Engineer: The target is a DUF2630 family protein from Actinomycetes, possibly a single domain of it: MYAGRRSDPGRHEHLTVLLDEVHSARARLESARHDKRLAEQQALRQALLDALDAYADALAAAGVPLPHRLRSEIDLYRGLRGRG

The starting design is a 93-residue minibinder: PISPEGRREFERIKRKAEREQRRVIRDVERLRRRGVSPEEVRRRAERAADRHSDRTIRDFERLLRKSPEAKELVLGVVFRVFMVMDKLVNEPQ

In silico complex, binder last:
């Protein structure tokens, strides 16, 4: 009757997969920056943003707060608030 | 192309961020050497990383209001900051 389970093995595995995808996207962008391929870097930044968004969405669905630095990173990639 | 004034301000902010990054790393490594529990080290590292990232972003946002053409340079530095801080927070012992 009282099943107050906070964690779900499938949810944990899903979050782990999404976080690994964020780390993988960072590594690919790091490699492209080292090689100085500008056009590839823009696409890889978008891929990193997409991975961060997916991870953030999964955390929200699980009721887990998104680490502040990741929110800041997402906000920055989505749009700098600088004015021209 | 970025103006000389914009480039100088970019370099100033970049150097400031690099100094602060080294300090954060040093402080976290000190906690690890003292045997502070991995969970508490992670918690403190996360707070320090958040403060460092916030300061760096604010500094660059001010620059970009004056020099929006520096956006690609700024993104490069900020990506490195996030990458290094993430590794520091999630580094296994």
């Amino acid at each position: 009757m009282y099943a107050g389970r906070r964690s779900d093995p499938g949810r944990h595995e899903h979050l782990t997969v999404l976080l690994d995808e964020v780390h993988s996207a960072r590594a690919r962008l790091e490699s492209a920056r080292h090689d100085k391929r500008l056009a590839e870097q823009q696409a890889l930044r978008q891929a990193l943003l997409d991975a961060l968004d997916a991870y953030a969405d999964a955390l929200a669905a699980a009721g887990v707060p998104l680490p502040h630095r990741l929110r800041s990173e997402i906000d920055l990639y989505r749009g700098l608030r600088g004015r021209g | 192309p970025i103006s000389p004034e914009g480039r100088r301000e970019f370099e100033r902010i970049k150097r400031k961020a690099e100094r602060e990054q080294r300090r954060v790393i040093r402080d976290v490594e000190r906690l690890r050497r003292r045997g502070v529990s991995p969970e508490e080290v992670r918690r403190r590292a996360e707070r320090a990383a958040d403060r460092h990232s916030d300061r760096t972003i604010r500094d660059f946002e001010r620059l970009l209001r004056k020099s929006p053409e520096a956006k690609e340079l700024v993104l490069g530095v900020v990506f490195r900051v996030f990458m290094v801080m993430d590794k520091l927070v999630n580094e296994p012992q």

How does it sit?

Analyst: Its third helix supplies most contacts, laying Leu75, Val78, Phe79 and Phe82 against an arginine-rich helical surface. Its second helix reaches target His68 and Arg69. All structures and binding effects here are a prediction model's presumably reasonable guesses, not measurements.

Engineer: What does Asp86→Pro do?

Analyst: Binder Asp86 forms salt bridges with target Arg26 and Arg69. The variant is predicted to bind more weakly, with no reliable placement. Proline removes the charge and probably disrupts the helix.

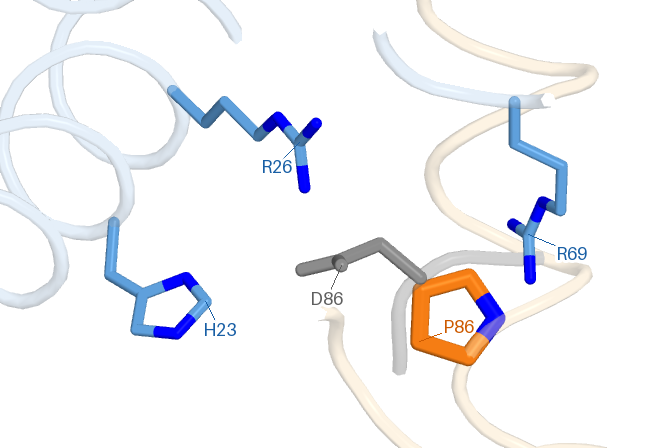
Asp86→Pro, with the old side chain gray, the new one orange, and target His23, Arg26 and Arg69 blue. Dashes in these pictures mark polar contacts in a single prediction; the description keeps to bonds found in a majority of the models.

Engineer: And Met83→Trp, where methionine rests on target Glu30?

Analyst: This is predicted to bind more tightly and becomes the parent, the design that further edits build on. Tryptophan covers target Arg26 as well as Glu30, so its broad ring likely adds useful packing.

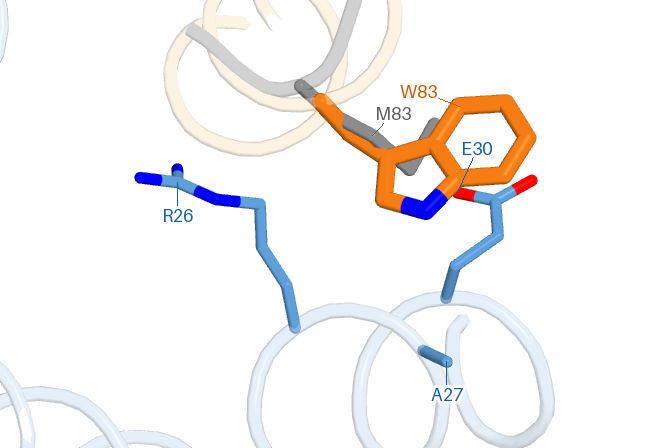
Met83→Trp beside target Arg26, Ala27 and Glu30.

Engineer: What about Trp83→Lys, replacing that ring over target Arg26 and Glu30?

Analyst: It is predicted to bind more weakly, so tryptophan stays. Lysine pairs with target Glu30 but leaves Arg26, and the salt bridge apparently cannot repay the lost packing.

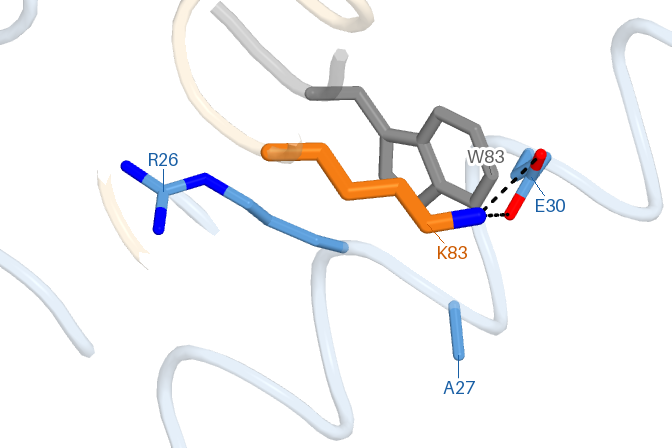
Trp83→Lys beside target Arg26, Ala27 and Glu30.

Engineer: How do Glu46→Lys and Ser53→Ala fare together?

Analyst: Both old residues only graze target Arg69. The pair is predicted to bind more weakly. Binder Ala53 now meets that arginine, but binder Ala49 leaves it. Lysine's positive charge may be unwelcome there, though neither edit is isolated.

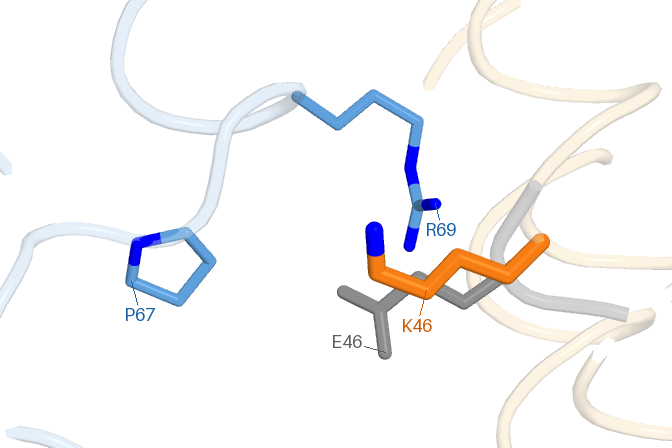
Glu46→Lys near target Pro67 and Arg69.

Engineer: And Lys71→Glu with Leu75→Gln?

Analyst: Binder Lys71 touches target Leu80 and hydrogen-bonds to its backbone, while binder Leu75 lies against target Arg45, Tyr77 and Leu80. This variant is predicted to bind far more weakly, and its position is uncertain. Polar glutamine may suit that greasy patch poorly, but the charge reversal could also matter.

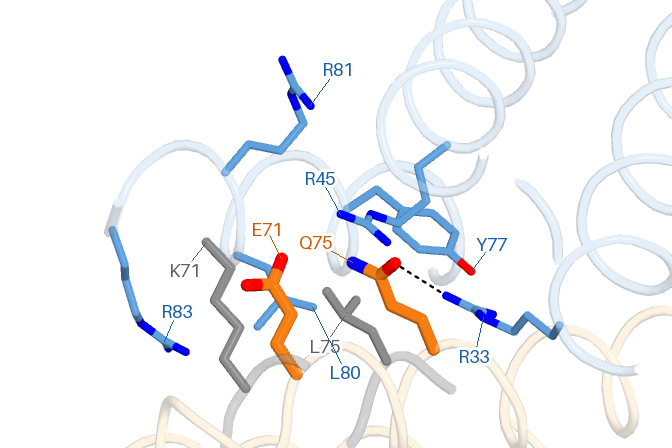
Lys71→Glu and Leu75→Gln near target Arg45, Tyr77 and Leu80.

Engineer: Binder Val78 touches target Leu76. What comes of Val78→Met?

Analyst: The design is predicted to bind far more tightly, and Met78 joins Trp83 in the parent. Methionine still touches target Leu76, which binder Phe82 now reaches too. The longer, flexible chain plausibly fills the space better, although the contacts change little for so large a gain.

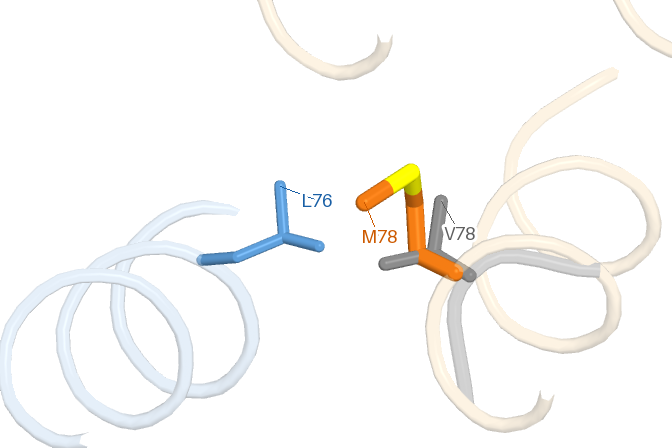
Val78→Met beside target Leu76.

Engineer: What happens with Phe82→Arg?

Analyst: The ring lies against target Arg69, Ser72, Glu73 and Leu76. With arginine, the binder is predicted to bind far more weakly. No dependable arrangement emerges, perhaps because aromatic packing gives way to a positive charge near target Arg69.

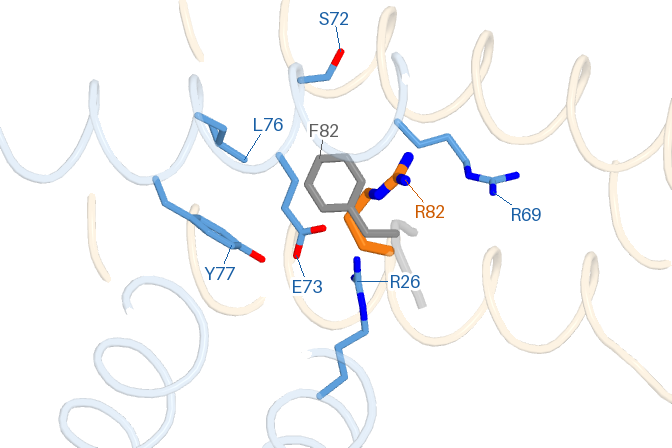
Phe82→Arg among target Arg69, Ser72, Glu73 and Leu76.

Engineer: Suppose that same ring changes by Phe82→Tyr, alongside Asp50→Asn?

Analyst: Binder Asp50 touches target His68 and forms a salt bridge with Arg69. The variant is predicted to bind about as tightly, so the parent stands. Asparagine hydrogen-bonds to target Arg69. Tyrosine hydrogen-bonds to target Ser72 and the Glu73 backbone but leaves Arg69 and Leu76. Gains and losses may cancel.

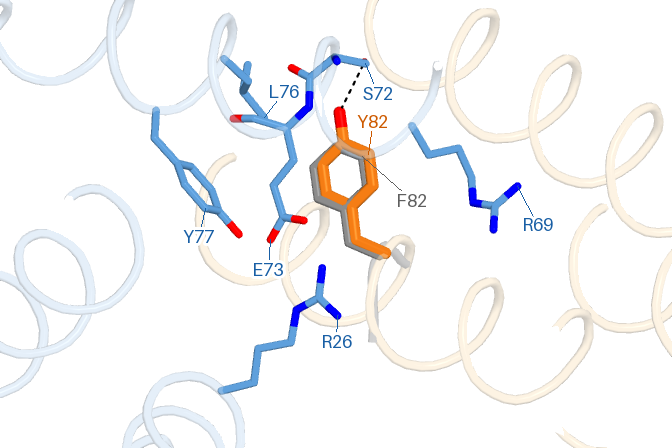
Phe82→Tyr among target Arg69, Ser72, Glu73 and Leu76.

Engineer: How about Leu75→Ile?

Analyst: In this parent, the leucine contacts target Arg45, Leu76, Tyr77 and Leu80. The isoleucine version is predicted to bind more weakly. It keeps only Arg45 and Leu80 of those, suggesting that branching nearer the backbone fits less well despite similar hydrophobicity.

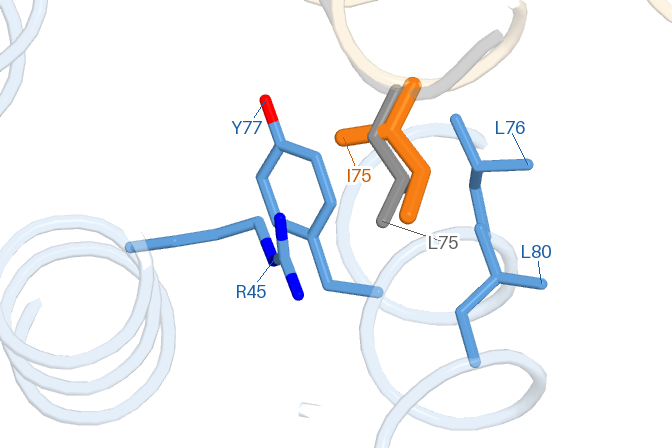
Leu75→Ile beside target Arg45, Leu76, Tyr77 and Leu80.

Engineer: And Phe79→Arg?

Analyst: Binder Phe79 nestles among target Arg26, Leu29, Glu30, Arg33 and Leu48. This trial's design is predicted to bind far more weakly and has no settled placement. Another positive charge among the target's arginines is probably repelled.

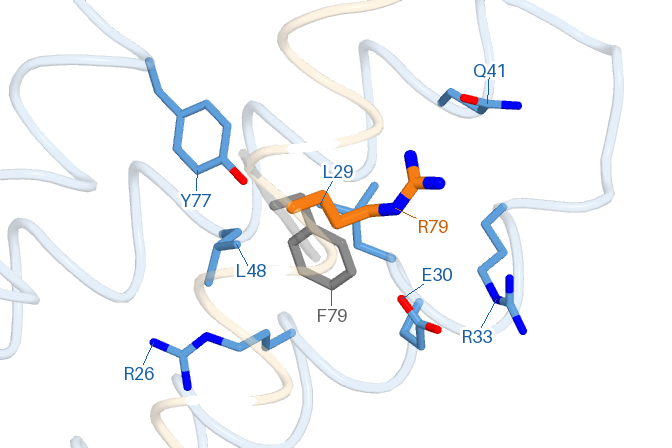
Phe79→Arg among target Arg26, Leu29, Glu30, Arg33 and Leu48.

Engineer: What about Phe79→Trp in that same pocket, with Ala49→Gln, where alanine touches target Arg69?

Analyst: The combination is predicted to bind far more weakly. Glutamine makes no lasting contact, while tryptophan keeps target Leu29 and otherwise shifts to Arg45 and Tyr77. The ring may be too bulky, but either edit could be responsible.

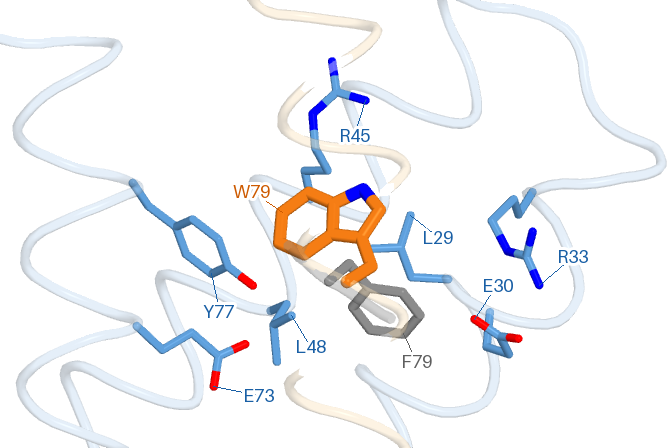
Phe79→Trp near target Leu29, Arg45 and Tyr77.

Engineer: What follows from Lys71→Met plus Glu72→Asp?

Analyst: Binder Lys71 hydrogen-bonds to the target backbone at Leu80 and Arg83. Binder Glu72 touches target Leu38, hydrogen-bonds to Gln42 and pairs with Arg45. The edited binder is predicted to bind far more weakly. Both replacements merely brush the target, likely because methionine cannot donate those hydrogen bonds and aspartate has less reach. Their separate costs are unknown.

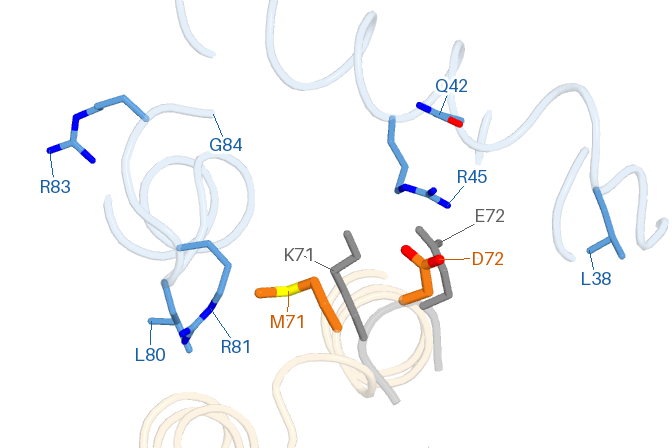
Lys71→Met and Glu72→Asp near target Leu38, Gln42, Arg45, Leu80 and Arg83.

Engineer: And Ser53→Ile with Phe79→Asp?

Analyst: Binder Ser53 hardly reaches target Arg69, and binder Phe79 occupies its pocket around target Leu29. This pair is predicted to bind more tightly, and both edits enter the parent. Isoleucine rests against target Arg69. Aspartate keeps target Leu29, forms a salt bridge with Arg45 and hydrogen-bonds to Tyr77. Complementary charge and added packing plausibly outweigh losing the ring, though neither edit alone can take the credit.

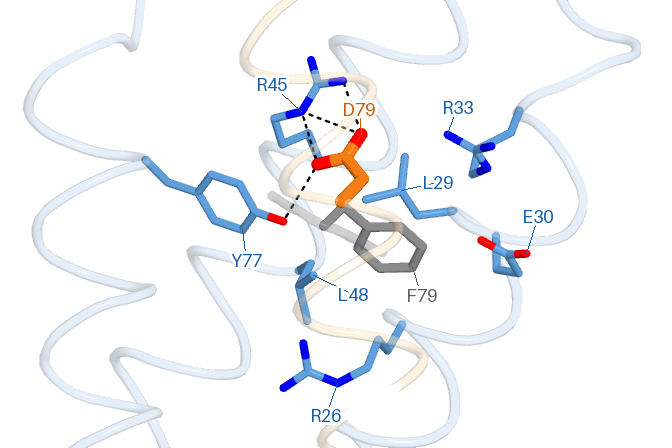
Phe79→Asp near target Leu29, Arg45 and Tyr77.

Engineer: Binder Trp83 now covers target Arg26, Ala27 and Glu30. What does Trp83→Glu do?

Analyst: The result is predicted to bind more weakly. Glutamate gains a salt bridge to target Arg33 but loses Ala27 and sits near the like-charged Glu30. Reduced coverage and repulsion probably both contribute.

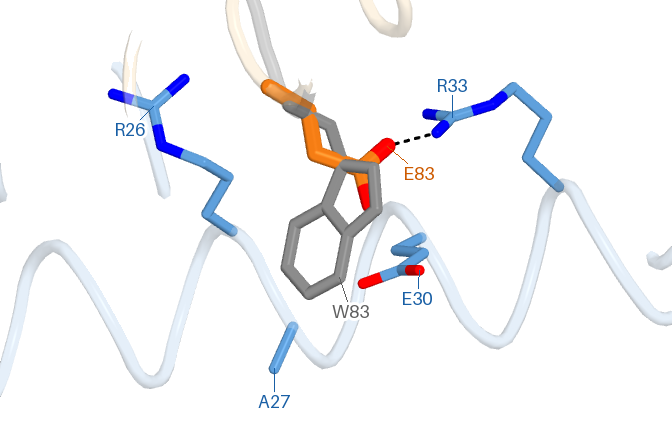
Trp83→Glu beside target Arg26, Ala27, Glu30 and Arg33.

Engineer: And Trp83→Lys on this parent, starting from those same contacts?

Analyst: Here it is predicted to bind far more weakly, with no trustworthy pose. Both charges fare worse than tryptophan, which suggests the broad ring is what matters.

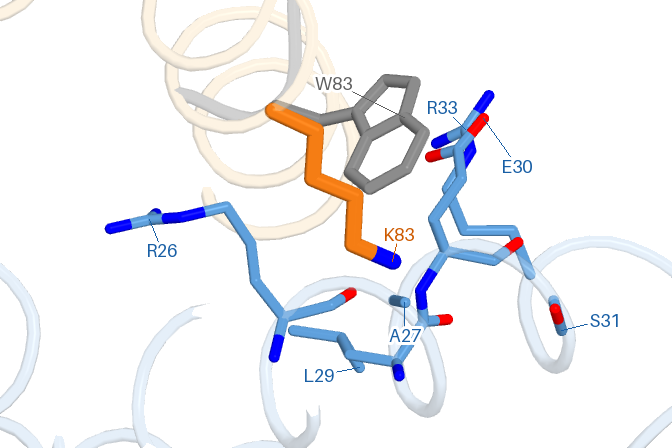
Trp83→Lys, with the variant laid onto the parent's pose, near target Arg26, Ala27 and Glu30.

Engineer: What about Asp50→Ser?

Analyst: Binder Asp50 leans on target His68 and hydrogen-bonds to the Arg69 backbone. The serine variant is predicted to bind far more weakly. It docks differently, with serine meeting target Lys36 and Gln41, so aspartate may help hold the parent's orientation.

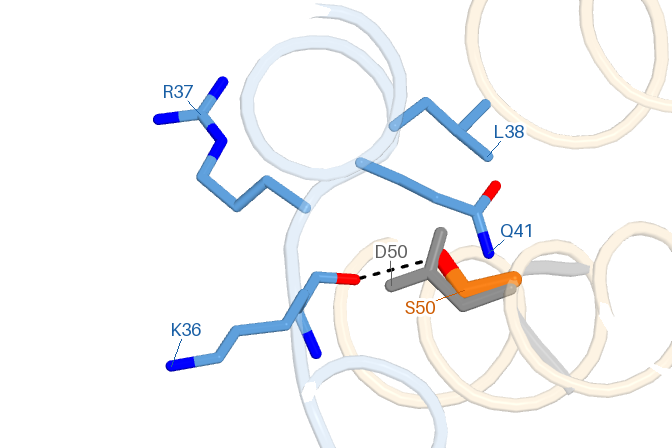
Asp50→Ser, with the parent laid onto the new pose, near target Lys36, Arg37, Leu38 and Gln41.

Engineer: Which design comes out best overall?

Analyst: The one carrying Ser53→Ile, Val78→Met, Phe79→Asp and Met83→Trp. It is predicted to bind far more tightly than the start, with a confidently modelled interface.

Its sequence is: PISPEGRREFERIKRKAEREQRRVIRDVERLRRRGVSPEEVRRRAERAADRHIDRTIRDFERLLRKSPEAKELVLGVMDRVFWVMDKLVNEPQ

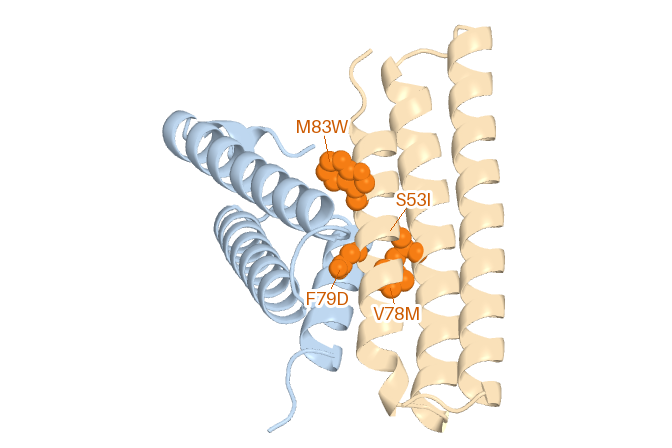
The final complex, with the target pale blue, the binder pale orange and side chains differing from the start as orange spheres.

Engineer: What does this target want from a binder?

Analyst: The predictions favor well-fitted hydrophobic side chains over target Leu76, Tyr77 and Leu80, supplied by binder Leu75, Met78 and Phe82, plus a broad ring at binder position 83 across target Arg26, Ala27 and Glu30. Around these, they favor acids facing the target's arginines: binder Glu46 and Asp86 by target Arg69, and binder Asp79 by target Arg45, though Asp79 is assessed only together with binder Ile53. The binder's Asp50, Lys71 and Glu72 add hydrogen bonds that seem to need their reach, and Asn50 with Tyr82 is tolerated.

On the binder, the predictions disfavor arginine at 79 or 82, lysine or glutamate at 83, isoleucine at 75, serine at 50 and proline at 86.